# Side-chain replacements in a minibinder against a purple acid phosphatase N-terminal domain

The target was a purple acid phosphatase N-terminal domain-containing protein from Candidatus Taylorbacteria, possibly just one domain of it. Its site comprised several strands and neighbouring loops that mix hydrophobic and acidic side chains.

Target sequence: MSTEVFSSTTNSATIQWLTNEPARSRILYSTTYPFVYDFAATVADPLPFDLMQEVILANLNPNTAYFYVRESTDLTNNVQLTTARTFRTGQ

Starting binder, 73 residues with two helices: MKPKHRRRFEELFKRWRKIKRKMEKEYYRRLRSGRYKSEEEVIEELEEEHEEPLRELRREVREFMRELEEDER

All structures were modelled, and every reported effect comes from computation rather than measurement. Each trial altered the baseline, meaning the best binder up to that point.

## 1. L54R

Binder L54, in helix 2, only grazed target F49. This replacement raised the predicted affinity and entered the baseline. The arginine lay against target P48, hydrogen-bonded to the F49 backbone and formed a salt bridge with D50. A long, positive side chain probably suited this loop's exposed backbone and acidic residue.

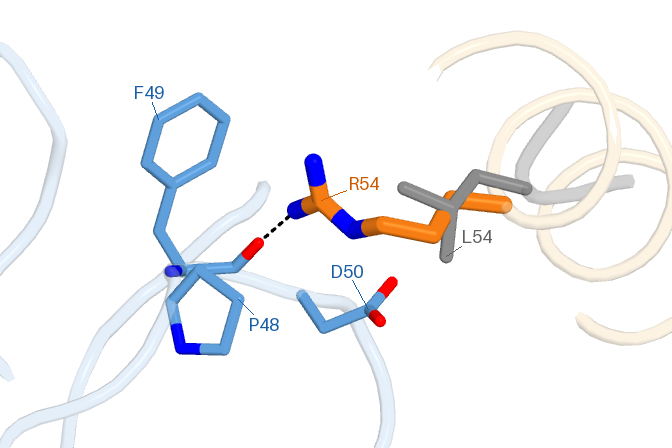
L54R beside target P48, F49 and D50, with the old side chain gray, the new one orange and target residues blue. These views use one predicted model apiece and draw its polar contacts as dashes; only those that persist from model to model count as bonds in the text.

## 2. M65R

Binder M65, in helix 2, rested on target L18 and T19. For predicted binding, M65R was a step backward from the baseline. Arginine kept L18 and hydrogen-bonded to target N20, but left T19. That bond may not have repaid the cost of placing a charge beside leucine.

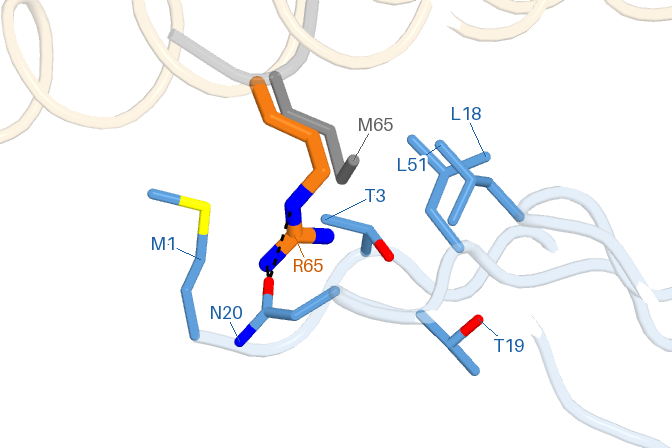
M65R with target L18, T19 and N20.

## 3. F13Q + R54M + R58M

Binder F13, in helix 1, touched target Q16, L18, M52 and Q53, while binder R54 and R58 both paired with target D50. The variant was predicted to bind far less strongly than the baseline. It could not be placed reliably on the target. Losing an aromatic ring and the salt bridges together was a plausible cause, though their effects could not be separated.

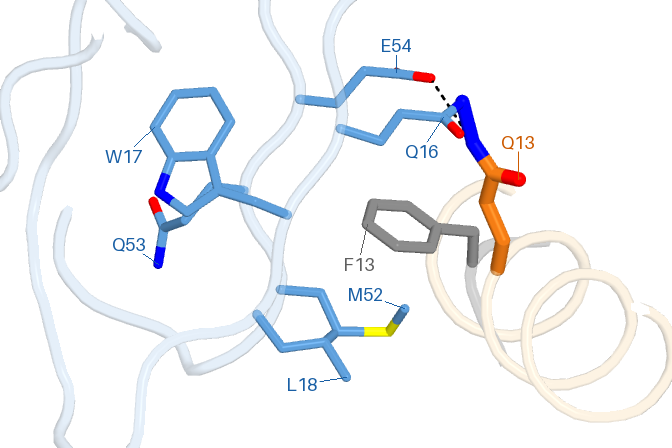
F13Q with target Q16, L18, M52 and Q53.

## 4. R6Y + F9L + E69K

In helix 1, binder R6 met target V5, and F9 covered V5, Q16 and L18. Binder E69, in helix 2, touched target M1. Following these replacements, the modelled complex was less stable. Tyrosine only brushed the target, lysine found no lasting partner, and leucine reached target T3 but lost Q16. Poorer coverage of the strands may have contributed.

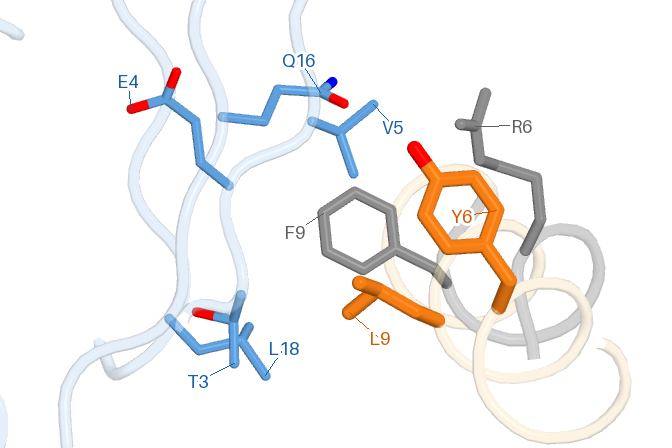
F9L and R6Y with target T3, E4, V5, Q16 and L18.

## 5. M23Y + E24F + R58V

Binder M23 touched target P48, E24 lay against L47 near the like-charged D45, and R58 contacted D50 and L51. Together, the replacements sharply lowered the predicted affinity. The new side chains kept the nonpolar contacts, but the position 58 salt bridge vanished. Binder Y27 also left target P46 and L47, and R54 lost its backbone hydrogen bond, suggesting a broadly disturbed fit against the loop.

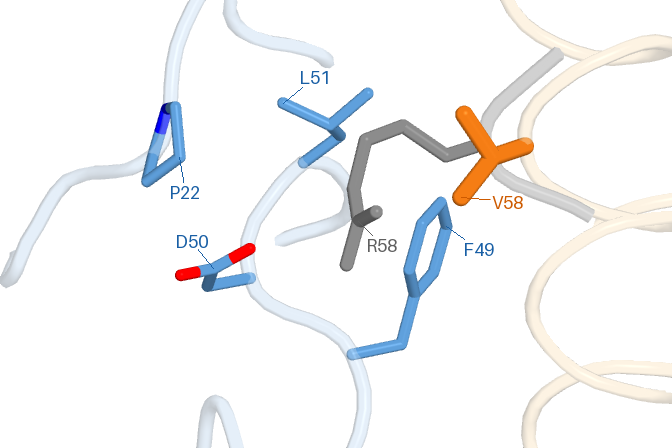
R58V with target F49, D50 and L51.

## 6. F9W

Binder F9 sat on target V5, Q16 and L18. In terms of computed binding, F9W was an improvement, and it was carried forward. Tryptophan kept those partners, added target T3, E4 and W17, and hydrogen-bonded to Q16. Its broader ring system, with an NH donor, apparently covered the neighbouring strands better.

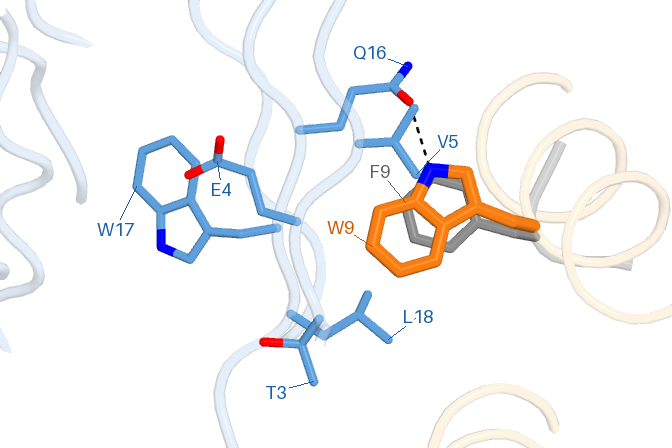
F9W with target T3, E4, V5, Q16, W17 and L18.

## 7. R54Y + V61N + R62N

Along helix 2, binder R54 engaged target P48, F49 and D50, V61 touched L18, L51 and M52, and R62 leaned on L51. This variant was expected to bind much more weakly than the baseline. Tyrosine kept the hydrogen bond to the F49 backbone but could not form a salt bridge. Binder N61 lost target L18, and N62 scarcely reached L51. Both lost charge pairing and added polarity at a hydrophobic patch may have mattered.

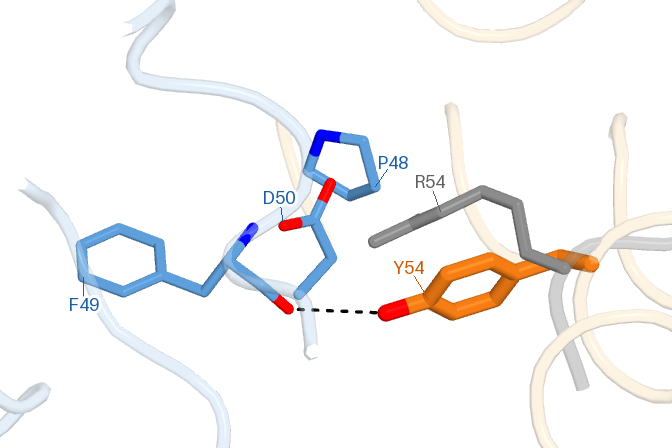
R54Y with target P48, F49 and D50.

## 8. W16Y

Binder W16, in helix 1, contacted target M52. Following W16Y, the predicted complex was more stable, and it became the baseline. Tyrosine touched target F49 and E54 as well as M52, and binder I19 and R54 also settled against F49. The smaller ring perhaps let the loop fit more closely between the helices.

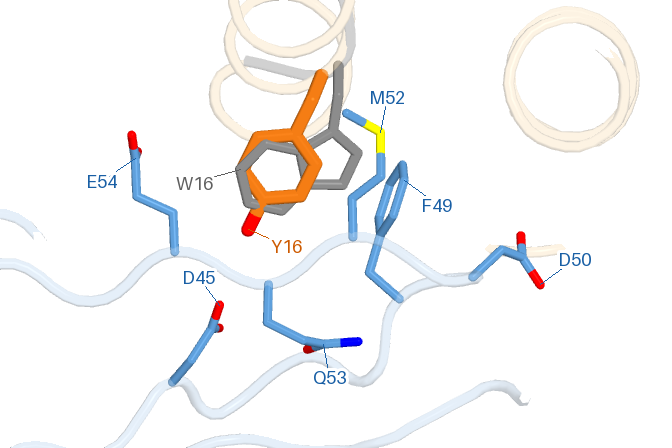
W16Y with target F49, M52 and E54.

## 9. M65R

In the updated baseline, binder M65 touched target L18 and N20. Arginine here lowered the computed affinity. It hydrogen-bonded to N20, as in trial 2, but this time lost L18. Both results suggested that a nonpolar side chain was worth more at this spot than the hydrogen bond.

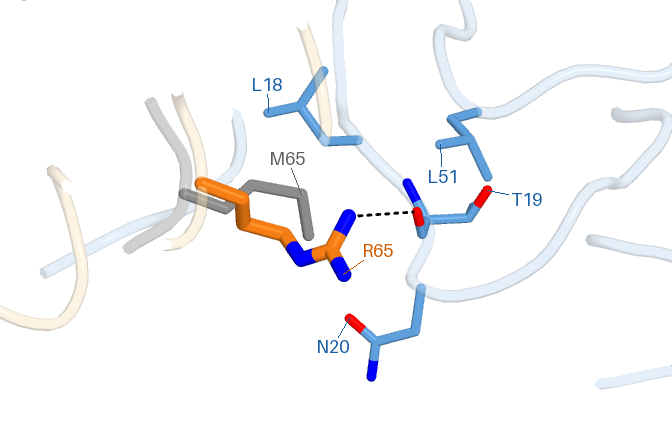
M65R with target L18 and N20.

## 10. R54W

Binder R54 lay against target F49 and paired with D50. For predicted binding, R54W was a large step backward. Tryptophan touched target P48 and D50 without a salt bridge, and binder Y16 and I19 lost hold of F49. The bulky, neutral ring probably cost both the charge pairing and the nearby fit.

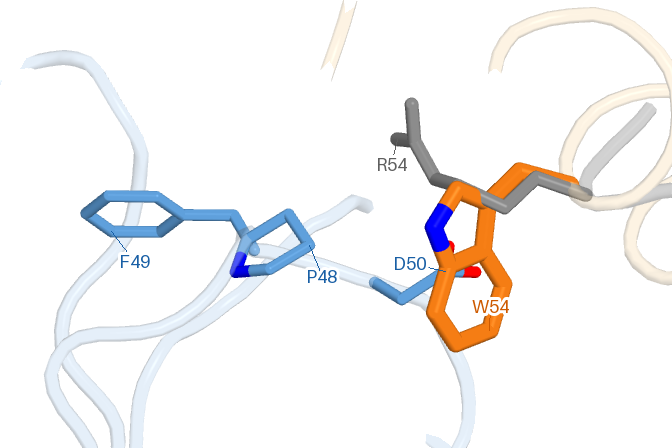
R54W with target P48, F49 and D50.

## 11. F13Y + E47R + R58E

Binder F13 touched target Q16, L18 and M52. In helix 2, E47 hardly reached target P48, while R58 paired with D50 and touched L51. The variant was predicted to bind more strongly, and all three replacements were kept.

Tyrosine gave up L18 but hydrogen-bonded to the backbones of target W17 and Q53. Binder R47 bonded to the target P48 backbone and formed a salt bridge with D50. Binder E58 still touched L51 but put a like charge near D50. The new bonds may have outweighed that repulsion, although no replacement could be credited individually.

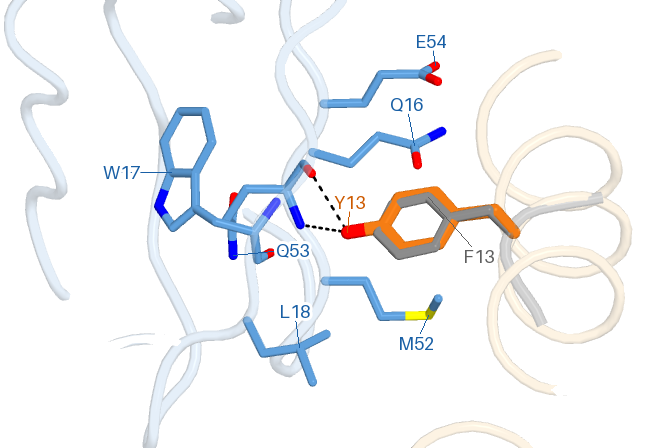
F13Y with target Q16, W17, M52 and Q53.

## 12. L12D

Binder L12, in helix 1, made only marginal contact with target M52. Following L12D, the modelled complex was less stable. Aspartate was equally peripheral, and binder F64 lost target L18. The local contacts explained little, though aspartate's poor fit to helices may have played a part.

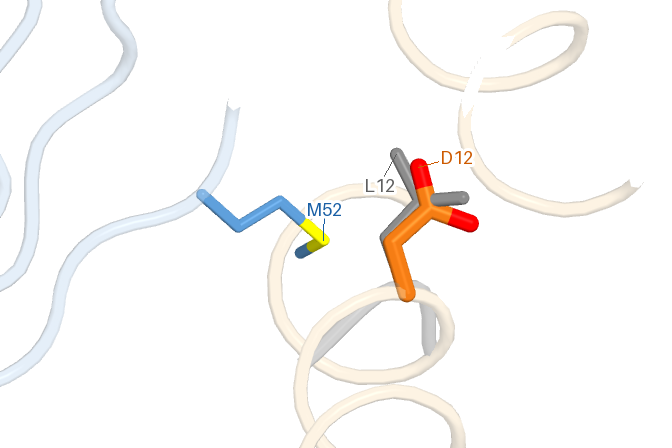
L12D with target M52.

## 13. I43M

Binder I43, in helix 2, rested on target P48. Methionine in its place greatly lowered the predicted affinity. It still touched P48, but binder Y16 lost target F49 and E54, and binder I19 lost F49. The branched isoleucine may have supported the fit around the loop, but the direct contact did not explain the drop.

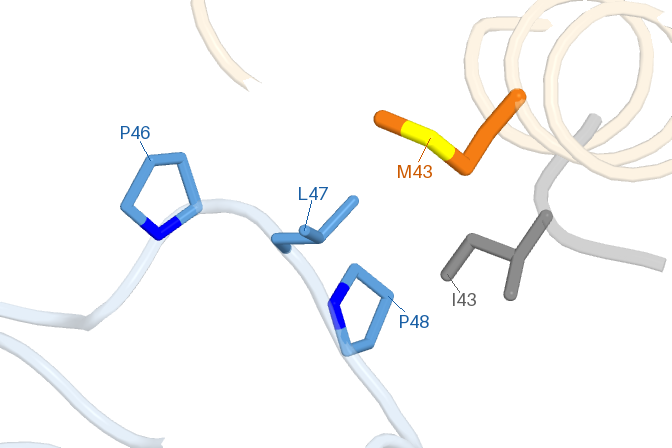
I43M with target P46, L47 and P48.

## 14. W9L

Binder W9 spanned target T3 to V5 and Q16 to L18, with a hydrogen bond to Q16. In terms of computed binding, W9L was a major setback. Leucine retained only V5 and L18. Together with trials 4 and 6, this pointed to a strand surface that rewarded a large aromatic side chain.

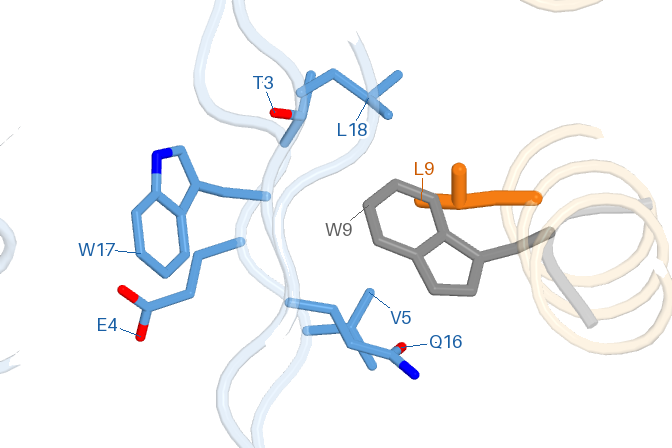
W9L with target T3, E4, V5, Q16, W17 and L18.

## 15. L57R

Binder L57, in helix 2, lay against target F49 and M52. The L57R variant was expected to bind far less strongly than the baseline. Arginine formed a salt bridge with target D50 but abandoned both hydrophobic partners, and binder Y16 also lost F49. Another charge pair apparently could not make up for disrupting this cluster.

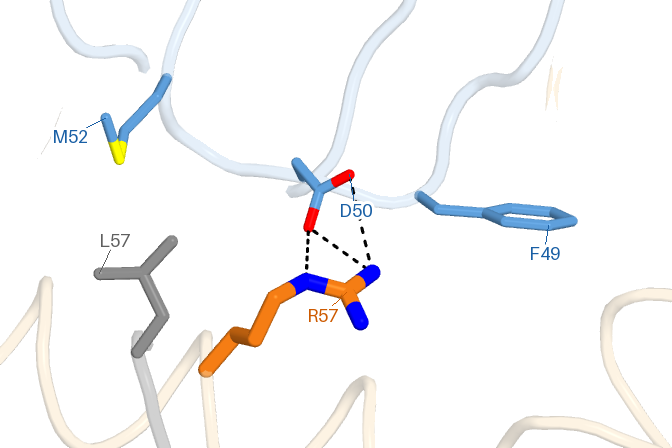
L57R with target F49, D50 and M52.

## 16. M23K

Binder M23, in helix 1, lightly brushed target L47 and F49. Following M23K, the predicted complex was much less stable. Lysine touched L47 without gaining a salt bridge, while binder Y16 and I19 came away from F49. A charge bordering the hydrophobic cluster may have unsettled it, despite methionine's sparse direct contact.

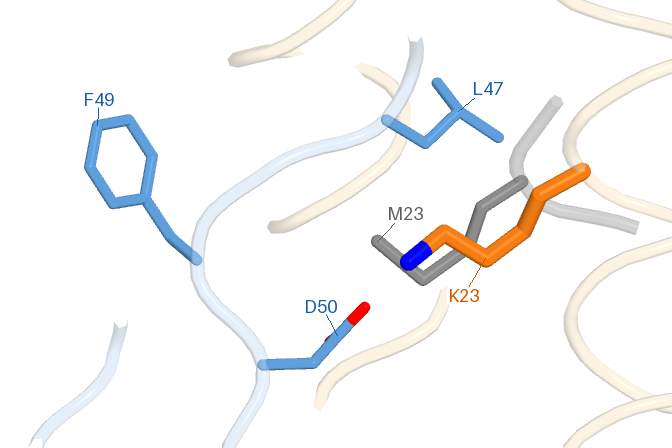
M23K with target L47, F49 and D50.

## 17. R54F

Binder R54 still touched target F49 and paired with D50. Phenylalanine here lowered the computed affinity steeply. It only skimmed D50, and binder K20 lost its hydrogen bond to the target L47 backbone. Every neutral residue tried here had fared worse than arginine, which suggested that the positive charge mattered.

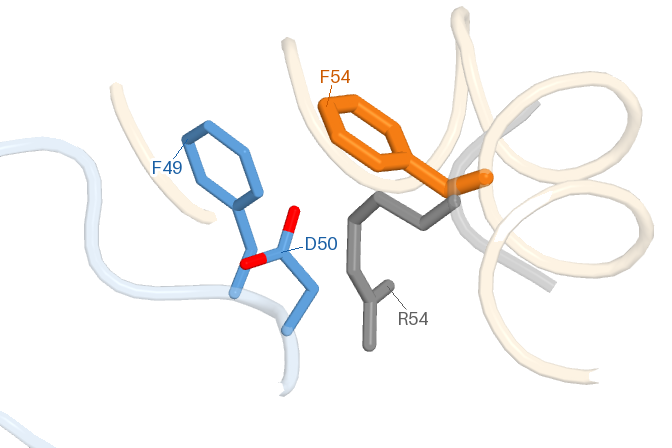
R54F with target F49 and D50.

## 18. R6N + K20F + Y27R

In helix 1, binder R6 grazed target V5, K20 paired with D45 and bonded to the L47 backbone, and Y27 covered P46 and L47. For predicted binding, this combination fell far below the baseline. Asparagine made no persistent contact. Phenylalanine touched target D45, L47 and P48 without lysine's polar bonds, while binder R27 took over the D45 salt bridge but left P46 and L47. Exchanging the charged and aromatic roles may have mismatched the loop, though no single cause was isolated.

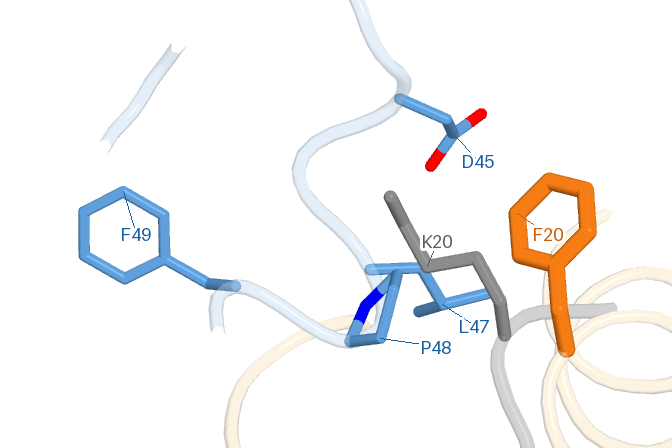
K20F with target D45, L47, P48 and F49.

## The resulting design

The best design came from trial 11 and carried F9W + F13Y + W16Y + E47R + L54R + R58E. It was predicted to bind far better than the starting binder, with a confidently modelled interface.

Final sequence: MKPKHRRRWEELYKRYRKIKRKMEKEYYRRLRSGRYKSEEEVIEELREEHEEPRRELEREVREFMRELEEDER

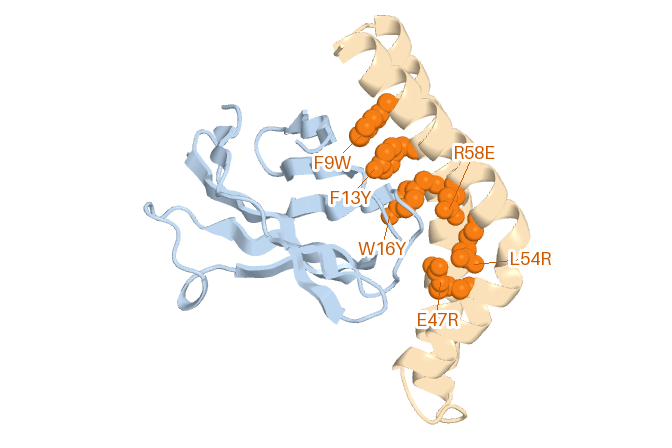
The final complex, with the target pale blue, the binder pale orange and side chains that differ from the start as orange spheres.

## What the predictions favored

On the target's strands, the predictions favored aromatic residues from binder helix 1. Tryptophan at position 9 covered target V5, Q16 and L18. Tyrosine at 13 bonded to the target backbone, though it was only tested alongside other replacements. At 16, tyrosine was preferred to the larger tryptophan and spanned target F49, M52 and E54.

At the target loop, they favored arginine at binder position 54, paired with target D50. Binder R47 shared that partner, and K20 paired with target D45, but neither was tested alone. Nonpolar binder residues completed the interface: I19 and L57 at target F49, I43 at P48, and V61 and M65 at L18.

The changes to avoid were a small side chain at binder position 9, a neutral one at 54, methionine at 43, and the charges tried at 12, 23, 57 and 65. A new salt bridge or hydrogen bond did not pay when it came at the expense of hydrophobic contact around target F49, and several of the largest predicted losses involved binder Y16 or I19 slipping off that residue.